The starting design is a 92-residue minibinder that rests its second and third helices against the target, the PTS system cellobiose-specific component IIB from the Terrabacteria group. Every structure and effect described here is computed, not measured.

Target sequence: MTKIVLVCSAGMSTSLLMNKMEEYAQTIHLDLDVVAYPIAEVNEKGQDADVVFLGPQVRFNLNKVQQAFPDKPVEAINIQDYGMMNGKNVVKHALELLEKNRG

Starting design: SLYEEVAELAKKYVEKLYEAAGTYTGPKNEDEEEMQIMAGHLAMVYVAAKEGNKIILAFFLYDLEEEAKKASSKDVLEAYEKVKEALEKVLQ

The predicted pose of the binder on its target:
């Protein structure tokens, strides 16, 4: 199972992006668990995540979150992918990060 | 087009809010934090408007409204009102 935590300012667009990510995961038979949390909860809710993504709204927290999780991928979501609801690219990038991190 | 109008306004206010917030090292206070958060939302509106995606823009308008409800910054509220006006023309 792949666990992705999205850190964002809560909203309906986050739910849409997560749905698009889940749709793609199903097409490639990936067991995906994606959940969104506000930045205040990231230190607790990100512990079990394989990848932590920050929405563009909170990307200024990137360094702080990376310091909290130095041994796992933490990145800001590509603004183009989020703005187009390109859940496929978000999931593909997560898998690339996980492959790279195994080494 | 109406989508181009939304895109231009979103870009304008992203630049205005980021300039007012001041620093790239993170916000120094609540007003700067509100500005940086709204700028992030407006950057996503810019992308969706450039793509002409009416449905995604409707979701982003909802998010802008929710963020504006939490805000007290005049710069944030102005950006919301101006971009909302343009979005409503697209979404009617």
């Amino acid at each position: 199972m792949t666990k992705i935590v999205l850190v964002c300012s809560a909203g309906m667009s986050t739910s849409l992006l997560m749905n698009k990510m889940e749709e793609y995961a199903q097409t490639i038979h990936l067991d995906l668990d994606v959940v969104a949390y506000p930045i205040a909860e990231v230190n607790e809710k990100g512990q079990d995540a394989d990848v932590v993504f920050l929405g563009p709204q909170v990307r200024f927290n990137l360094n702080k979150v990376q310091q909290a999780f130095p041994d796992k991928p933490v990145e800001a979501i590509n603004i183009q992918d989020y703005g187009m609801m390109n859940g496929k690219n978000v999931v593909k990038h997560a898998l690339e990060l996980l492959e790279k991190n195994r080494g | 087009s109406l989508y181009e109008e939304v895109a231009e306004l979103a870009k304008k206010y992203v630049e205005k809010l980021y300039e007012a917030a001041g620093t790239y090292t993170g916000p120094k206070n609540e007003d700067e934090e509100e500005m940086q958060i709204m700028a992030g939302h407006l950057a996503m509106v810019y992308v969706a408007a450039k793509e002409g995606n009416k449905i995604i823009l409707a979701f982003f308008l909802y998010d802008l409204e929710e963020e504006a409800k939490k805000a007290s910054s005049k710069d944030v509220l102005e950006a919301y009102e101006k971009v909302k006006e343009a979005l409503e023309k697209v979404l009617q």

Binder helix 2 runs from target F60, past P56 and Q57, to the target helix spanning I79 to M84. Binder helix 3 covers target G11, M12, S13 and L16 and also reaches Y82 to M85. Each mutant is made from the current lead, which at first is the starting design.

## G40T

Relative to the starting design, would G40T be expected to raise or lower binding?

Result: Lower it sharply, most likely. Binder G40, in helix 2, only grazes target P56 and Q57, and with threonine there the binder cannot be placed reliably. Glycine has no side chain, so it probably allows a close approach that a branched residue obstructs.

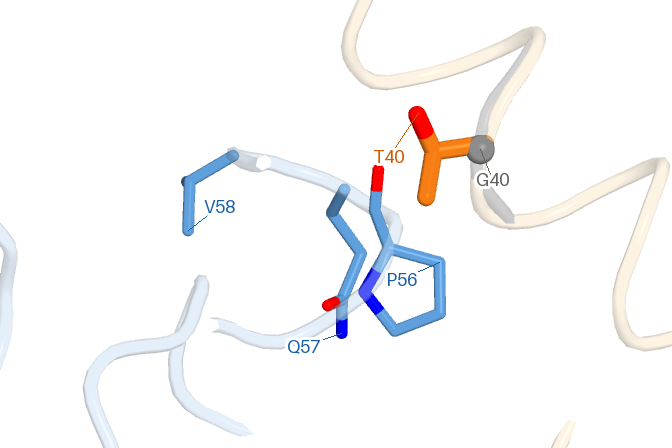
G40T is laid onto the earlier design's pose, with the old residue gray, the new side chain orange and target P56, Q57 and V58 blue. These views use one predicted model apiece and draw its polar contacts as dashes; the description keeps to bonds found in a majority of the models.

## I37E

Would I37E disrupt binding to the target?

Result: No, predicted binding looks undisturbed. Binder I37, in helix 2, leans on target F60, whereas glutamate lies against target Q57. Binder M44 also loses its contact with target I79. The new polar partner may offset the lost hydrophobic contacts, and the starting design remains the current lead.

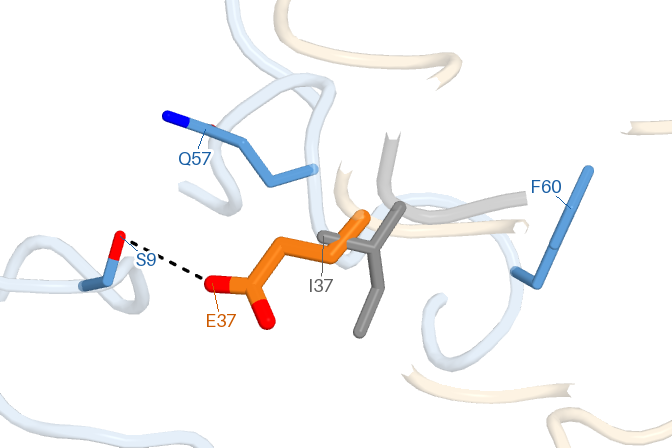
I37E is shown with target S9, Q57 and F60.

## Q36L

Is binding gained or reduced with Q36L?

Result: Gained, by a large predicted margin. At this helix 2 position both glutamine and leucine sit against target F60, so no new partner explains the gain. A plausible reason is that nonpolar leucine suits the aromatic ring better than an amide, which is costly to shield from water. This mutant becomes the current lead.

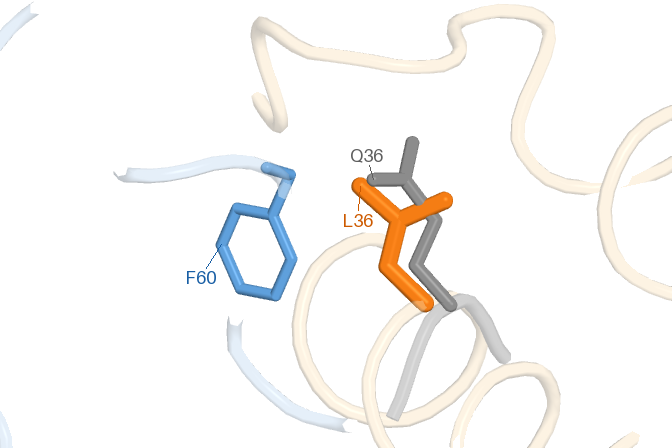
Q36L is shown beside target F60.

## A48L

Relative to the current lead, would A48L be expected to raise or lower binding?

Result: Lower it greatly, most likely. Binder A48, in helix 2, just brushes target G83, and the leucine mutant has no dependable modelled arrangement on the target. The two helices appear to leave room for a methyl group here, but not for leucine. Alanine stays.

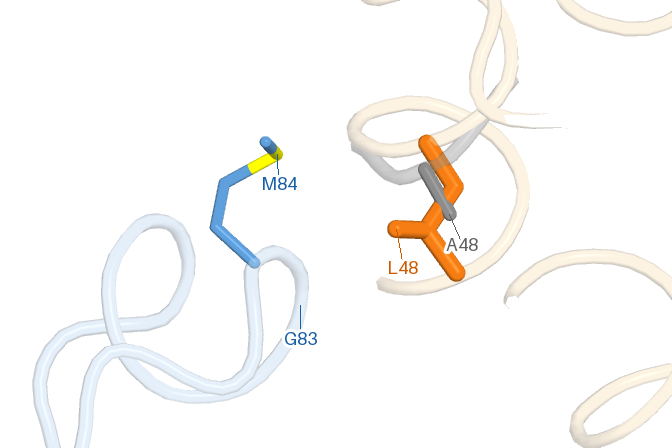
A48L is shown with target G83 and M84.

## E51N

Would E51N disrupt binding to the target?

Result: No, it is predicted to enhance binding. Asparagine keeps the contact that binder E51, in helix 2, makes with target M84, and binder V47 now meets M84 as well. A shorter, uncharged side chain may let this hydrophobic methionine settle against the helix. The current lead becomes Q36L/E51N.

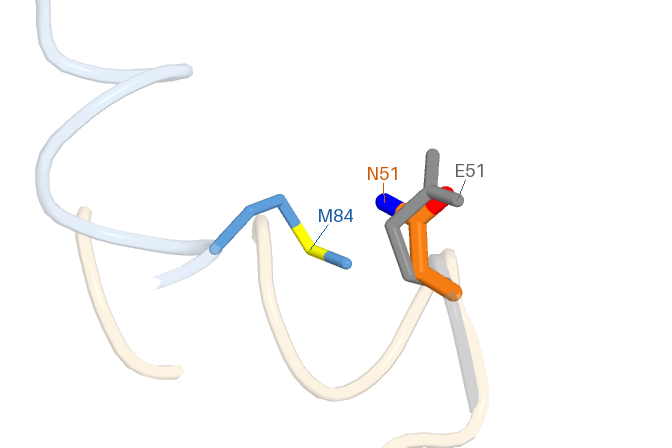
E51N is shown beside target M84.

## N51F

Is binding gained or reduced with N51F?

Result: Neither; computed binding is about the same. Phenylalanine still touches target M84, but binder V47 loses its contact with that residue. An aromatic ring is usually a good neighbour for methionine, so a benefit at one position may cancel a loss at the other. N51 is kept.

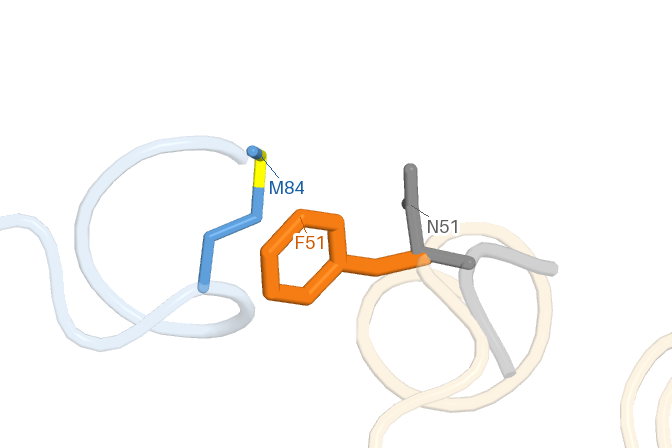
N51F is shown beside target M84.

## E67H

Would E67H be expected to raise or lower binding relative to the current lead?

Result: Neither; it would likely leave binding unchanged. Binder E67, in helix 3, has only a glancing contact with target S9, and histidine makes no consistent contact. The position seems too peripheral for its charge to matter much, and the mutation is not carried forward.

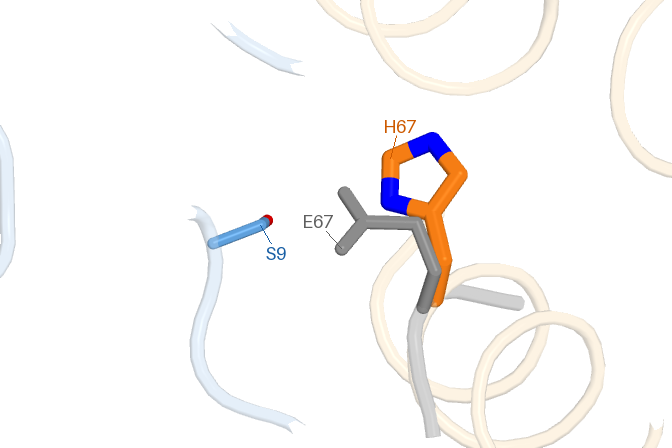
E67H is shown with target S9.

## N51H

Would N51H disrupt binding to the target?

Result: No, modelled binding holds steady. Histidine lies against target M84, as asparagine does. Asparagine, phenylalanine and histidine fare alike despite their different shapes, which suggests that the earlier gain at binder position 51 owes more to removing glutamate than to a special fit. The current lead keeps N51.

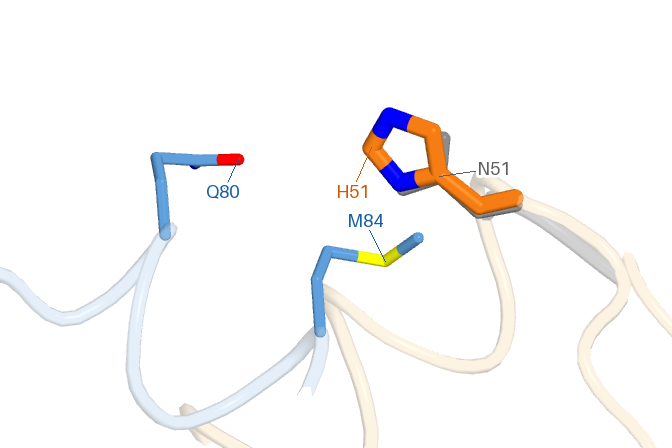
N51H is shown with target Q80 and M84.

## A48W

Is binding gained or reduced with A48W?

Result: Reduced, and severely so in the prediction. Alanine's light touch on target G83 gives way to a complex with no trustworthy binding position. Tryptophan is bulkier still than leucine, and the two outcomes together point to a tight limit on size at binder position 48. Alanine is retained.

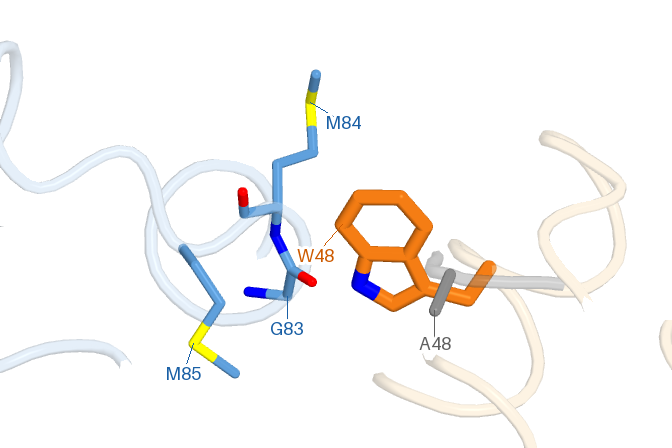
A48W is shown with target G83, M84 and M85.

## I56M

Compared with the current lead, would I56M be expected to raise or lower binding?

Result: Most likely lower it, by a lot. Binder I56, in helix 3, rests on target M84 and M85. Methionine keeps M85 but trades M84 for target L16, while binder N53 picks up a contact with M84. Both side chains are hydrophobic, so shape is the likely issue: compact, branched isoleucine may fill this spot better than a long, flexible chain. I56 stays.

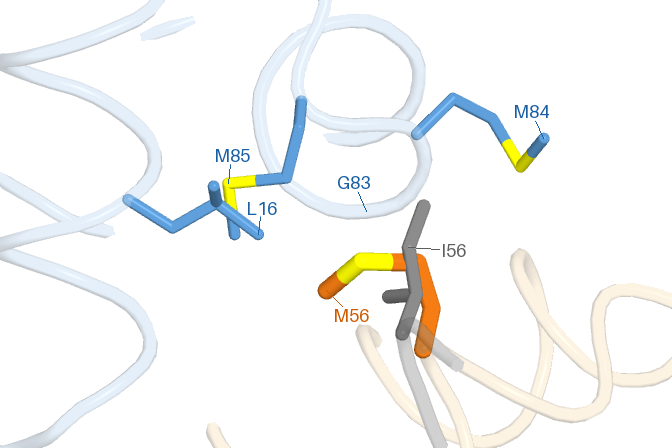
I56M is shown with target L16, G83, M84 and M85.

## Y24E

Would Y24E disrupt binding to the target?

Result: No, binding is predicted to stay much as it is. Binder Y24 sits in a loop and only skims target F60, and glutamate has no lasting contact with the target. The tyrosine ring apparently adds little to the interface. The current lead is unchanged.

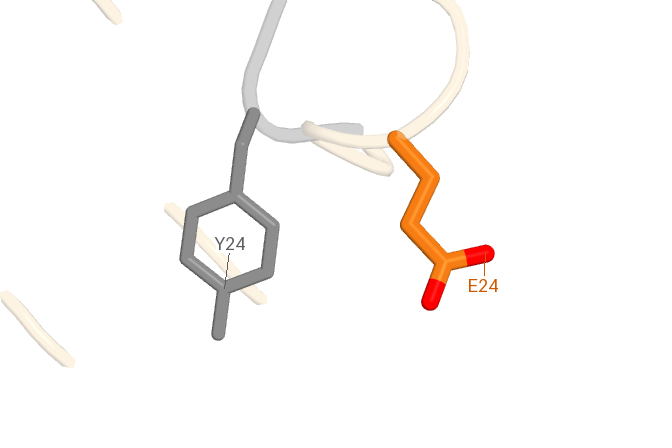
Y24E is shown with the old binder laid onto the new pose and no target residue close enough to draw.

## F59W

Is binding gained or reduced with F59W?

Result: Reduced, according to the prediction. In the current lead, binder F59 in helix 3 lies across target M12, S13 and L16. Tryptophan holds on to M12 and L16 but loses S13. Its larger double ring probably sits less snugly against this target helix, and F59 is kept.

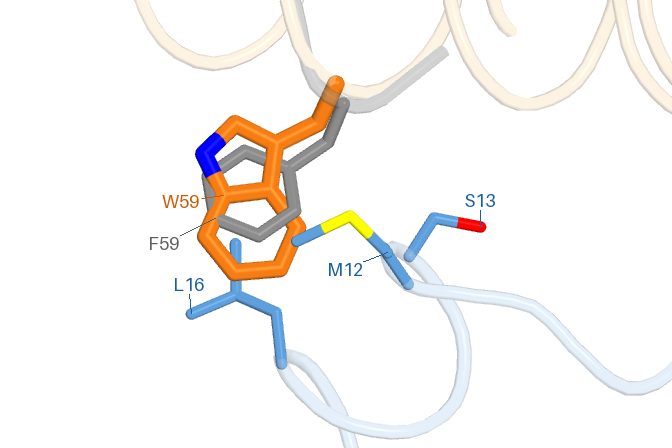
F59W is shown with target M12, S13 and L16.

## M44A

Relative to the current lead, would M44A be expected to raise or lower binding?

Result: Raise it, most likely. Binder M44, in helix 2, touches target P56, I79 and Y82, while alanine touches only Y82. The contacts alone do not explain the gain. Methionine may crowd a region where the proteins approach closely, or be costly to hold in one conformation. The current lead becomes Q36L/M44A/E51N.

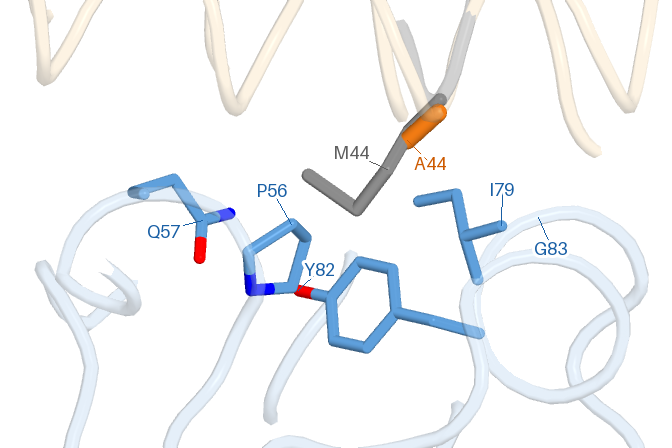
M44A is shown with target P56, Q57, I79, Y82 and G83.

## A44T

Would A44T disrupt binding to the target?

Result: No, computed binding looks undisturbed. Threonine keeps the contact with target Y82 and regains target P56, with no clear benefit. Binder position 44 seems to accept a small branched side chain as readily as alanine, and to suit long methionine less well. The current lead keeps A44.

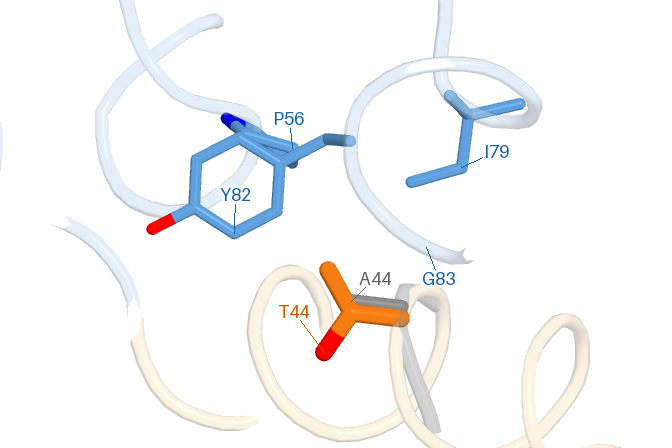
A44T is shown with target P56, I79, Y82 and G83.

## G40I

Is binding gained or reduced with G40I?

Result: Reduced, with a large predicted drop. Isoleucine presses against target P56 and Q57, which glycine hardly reaches. Elsewhere, binder L36 loses target F60, binder V47 loses target I79, and binder D63 loses its packing against target G11. The side chain seems to act as a wedge, gaining local contact while loosening both helices, which also fits the G40T outcome. Glycine stays.

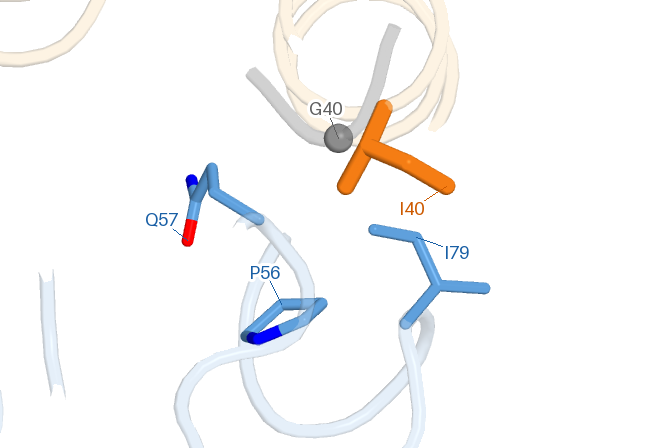
G40I is shown with target P56, Q57 and I79.

## D63K

Would D63K be expected to raise or lower binding relative to the current lead?

Result: Lower it steeply, most likely. Binder D63, in helix 3, sits against target G11 and hydrogen-bonds to the backbone of target M12 and S13 and to the S13 side chain. With lysine, no convincing bound arrangement emerges. Backbone NH groups at the start of a helix welcome a carboxylate, and lysine, longer and positively charged, presumably cannot fill that role. D63 is retained.

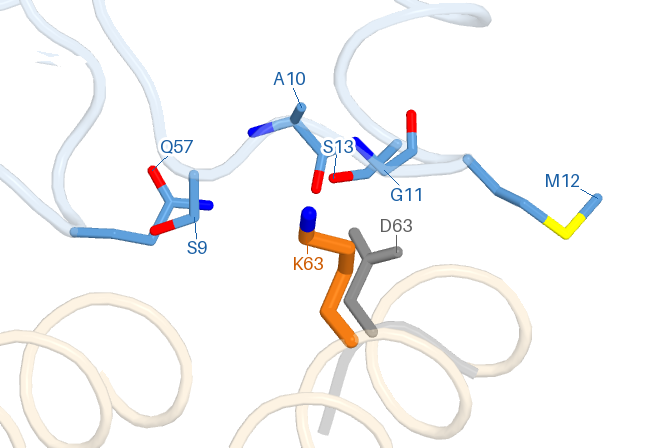
D63K is laid onto the earlier design's pose, with target S9, A10, G11, M12, S13 and Q57.

## The final design and what the target favors

The best design overall is Q36L/M44A/E51N. It is predicted to bind far better than the starting design, and its interface is modelled with confidence.

Final design: SLYEEVAELAKKYVEKLYEAAGTYTGPKNEDEEEMLIMAGHLAAVYVAAKNGNKIILAFFLYDLEEEAKKASSKDVLEAYEKVKEALEKVLQ

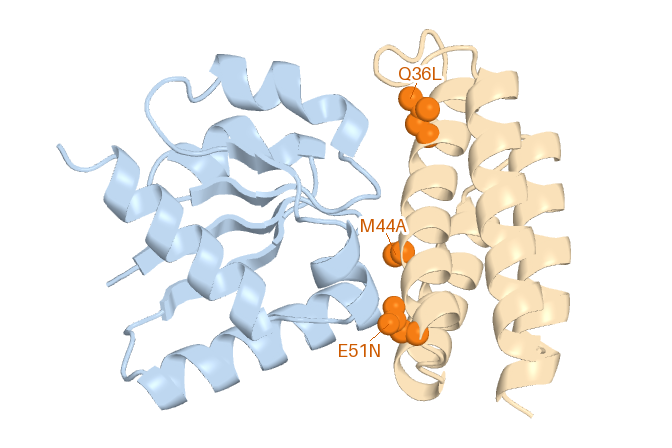
The whole final complex is shown with the target pale blue, the binder pale orange and the Q36L/M44A/E51N side chains as orange spheres.

On binder helix 2, the predictions favor nonpolar leucine at position 36 against target F60, which binder P27, E33 and I37 also touch. Further along, they favor small residues: glycine at 40 opposite target P56 and Q57, alanine or threonine at 44 against target Y82, and alanine at 48 near target G83. Beside target M84, binder position 51 does about equally well with asparagine, histidine or phenylalanine, and less well with glutamate.

On binder helix 3, they favor isoleucine at 56 against target M84 and M85, phenylalanine at 59 against target M12 and L16, and aspartate at 63 to accept hydrogen bonds from target M12 and S13. Binder V47 and binder F60 also make broad contact around target G83, though no mutant tests them. The mutations at binder positions 24, 37 and 67 make little predicted difference.

The predictions argue against branched side chains at binder position 40, bulk at 48, methionine at 44 or 56, tryptophan at 59 and lysine at 63. Overall, they favor a binder that stays small where the target comes close, meets its hydrophobic patches with side chains of matching shape, and keeps the hydrogen-bonding aspartate.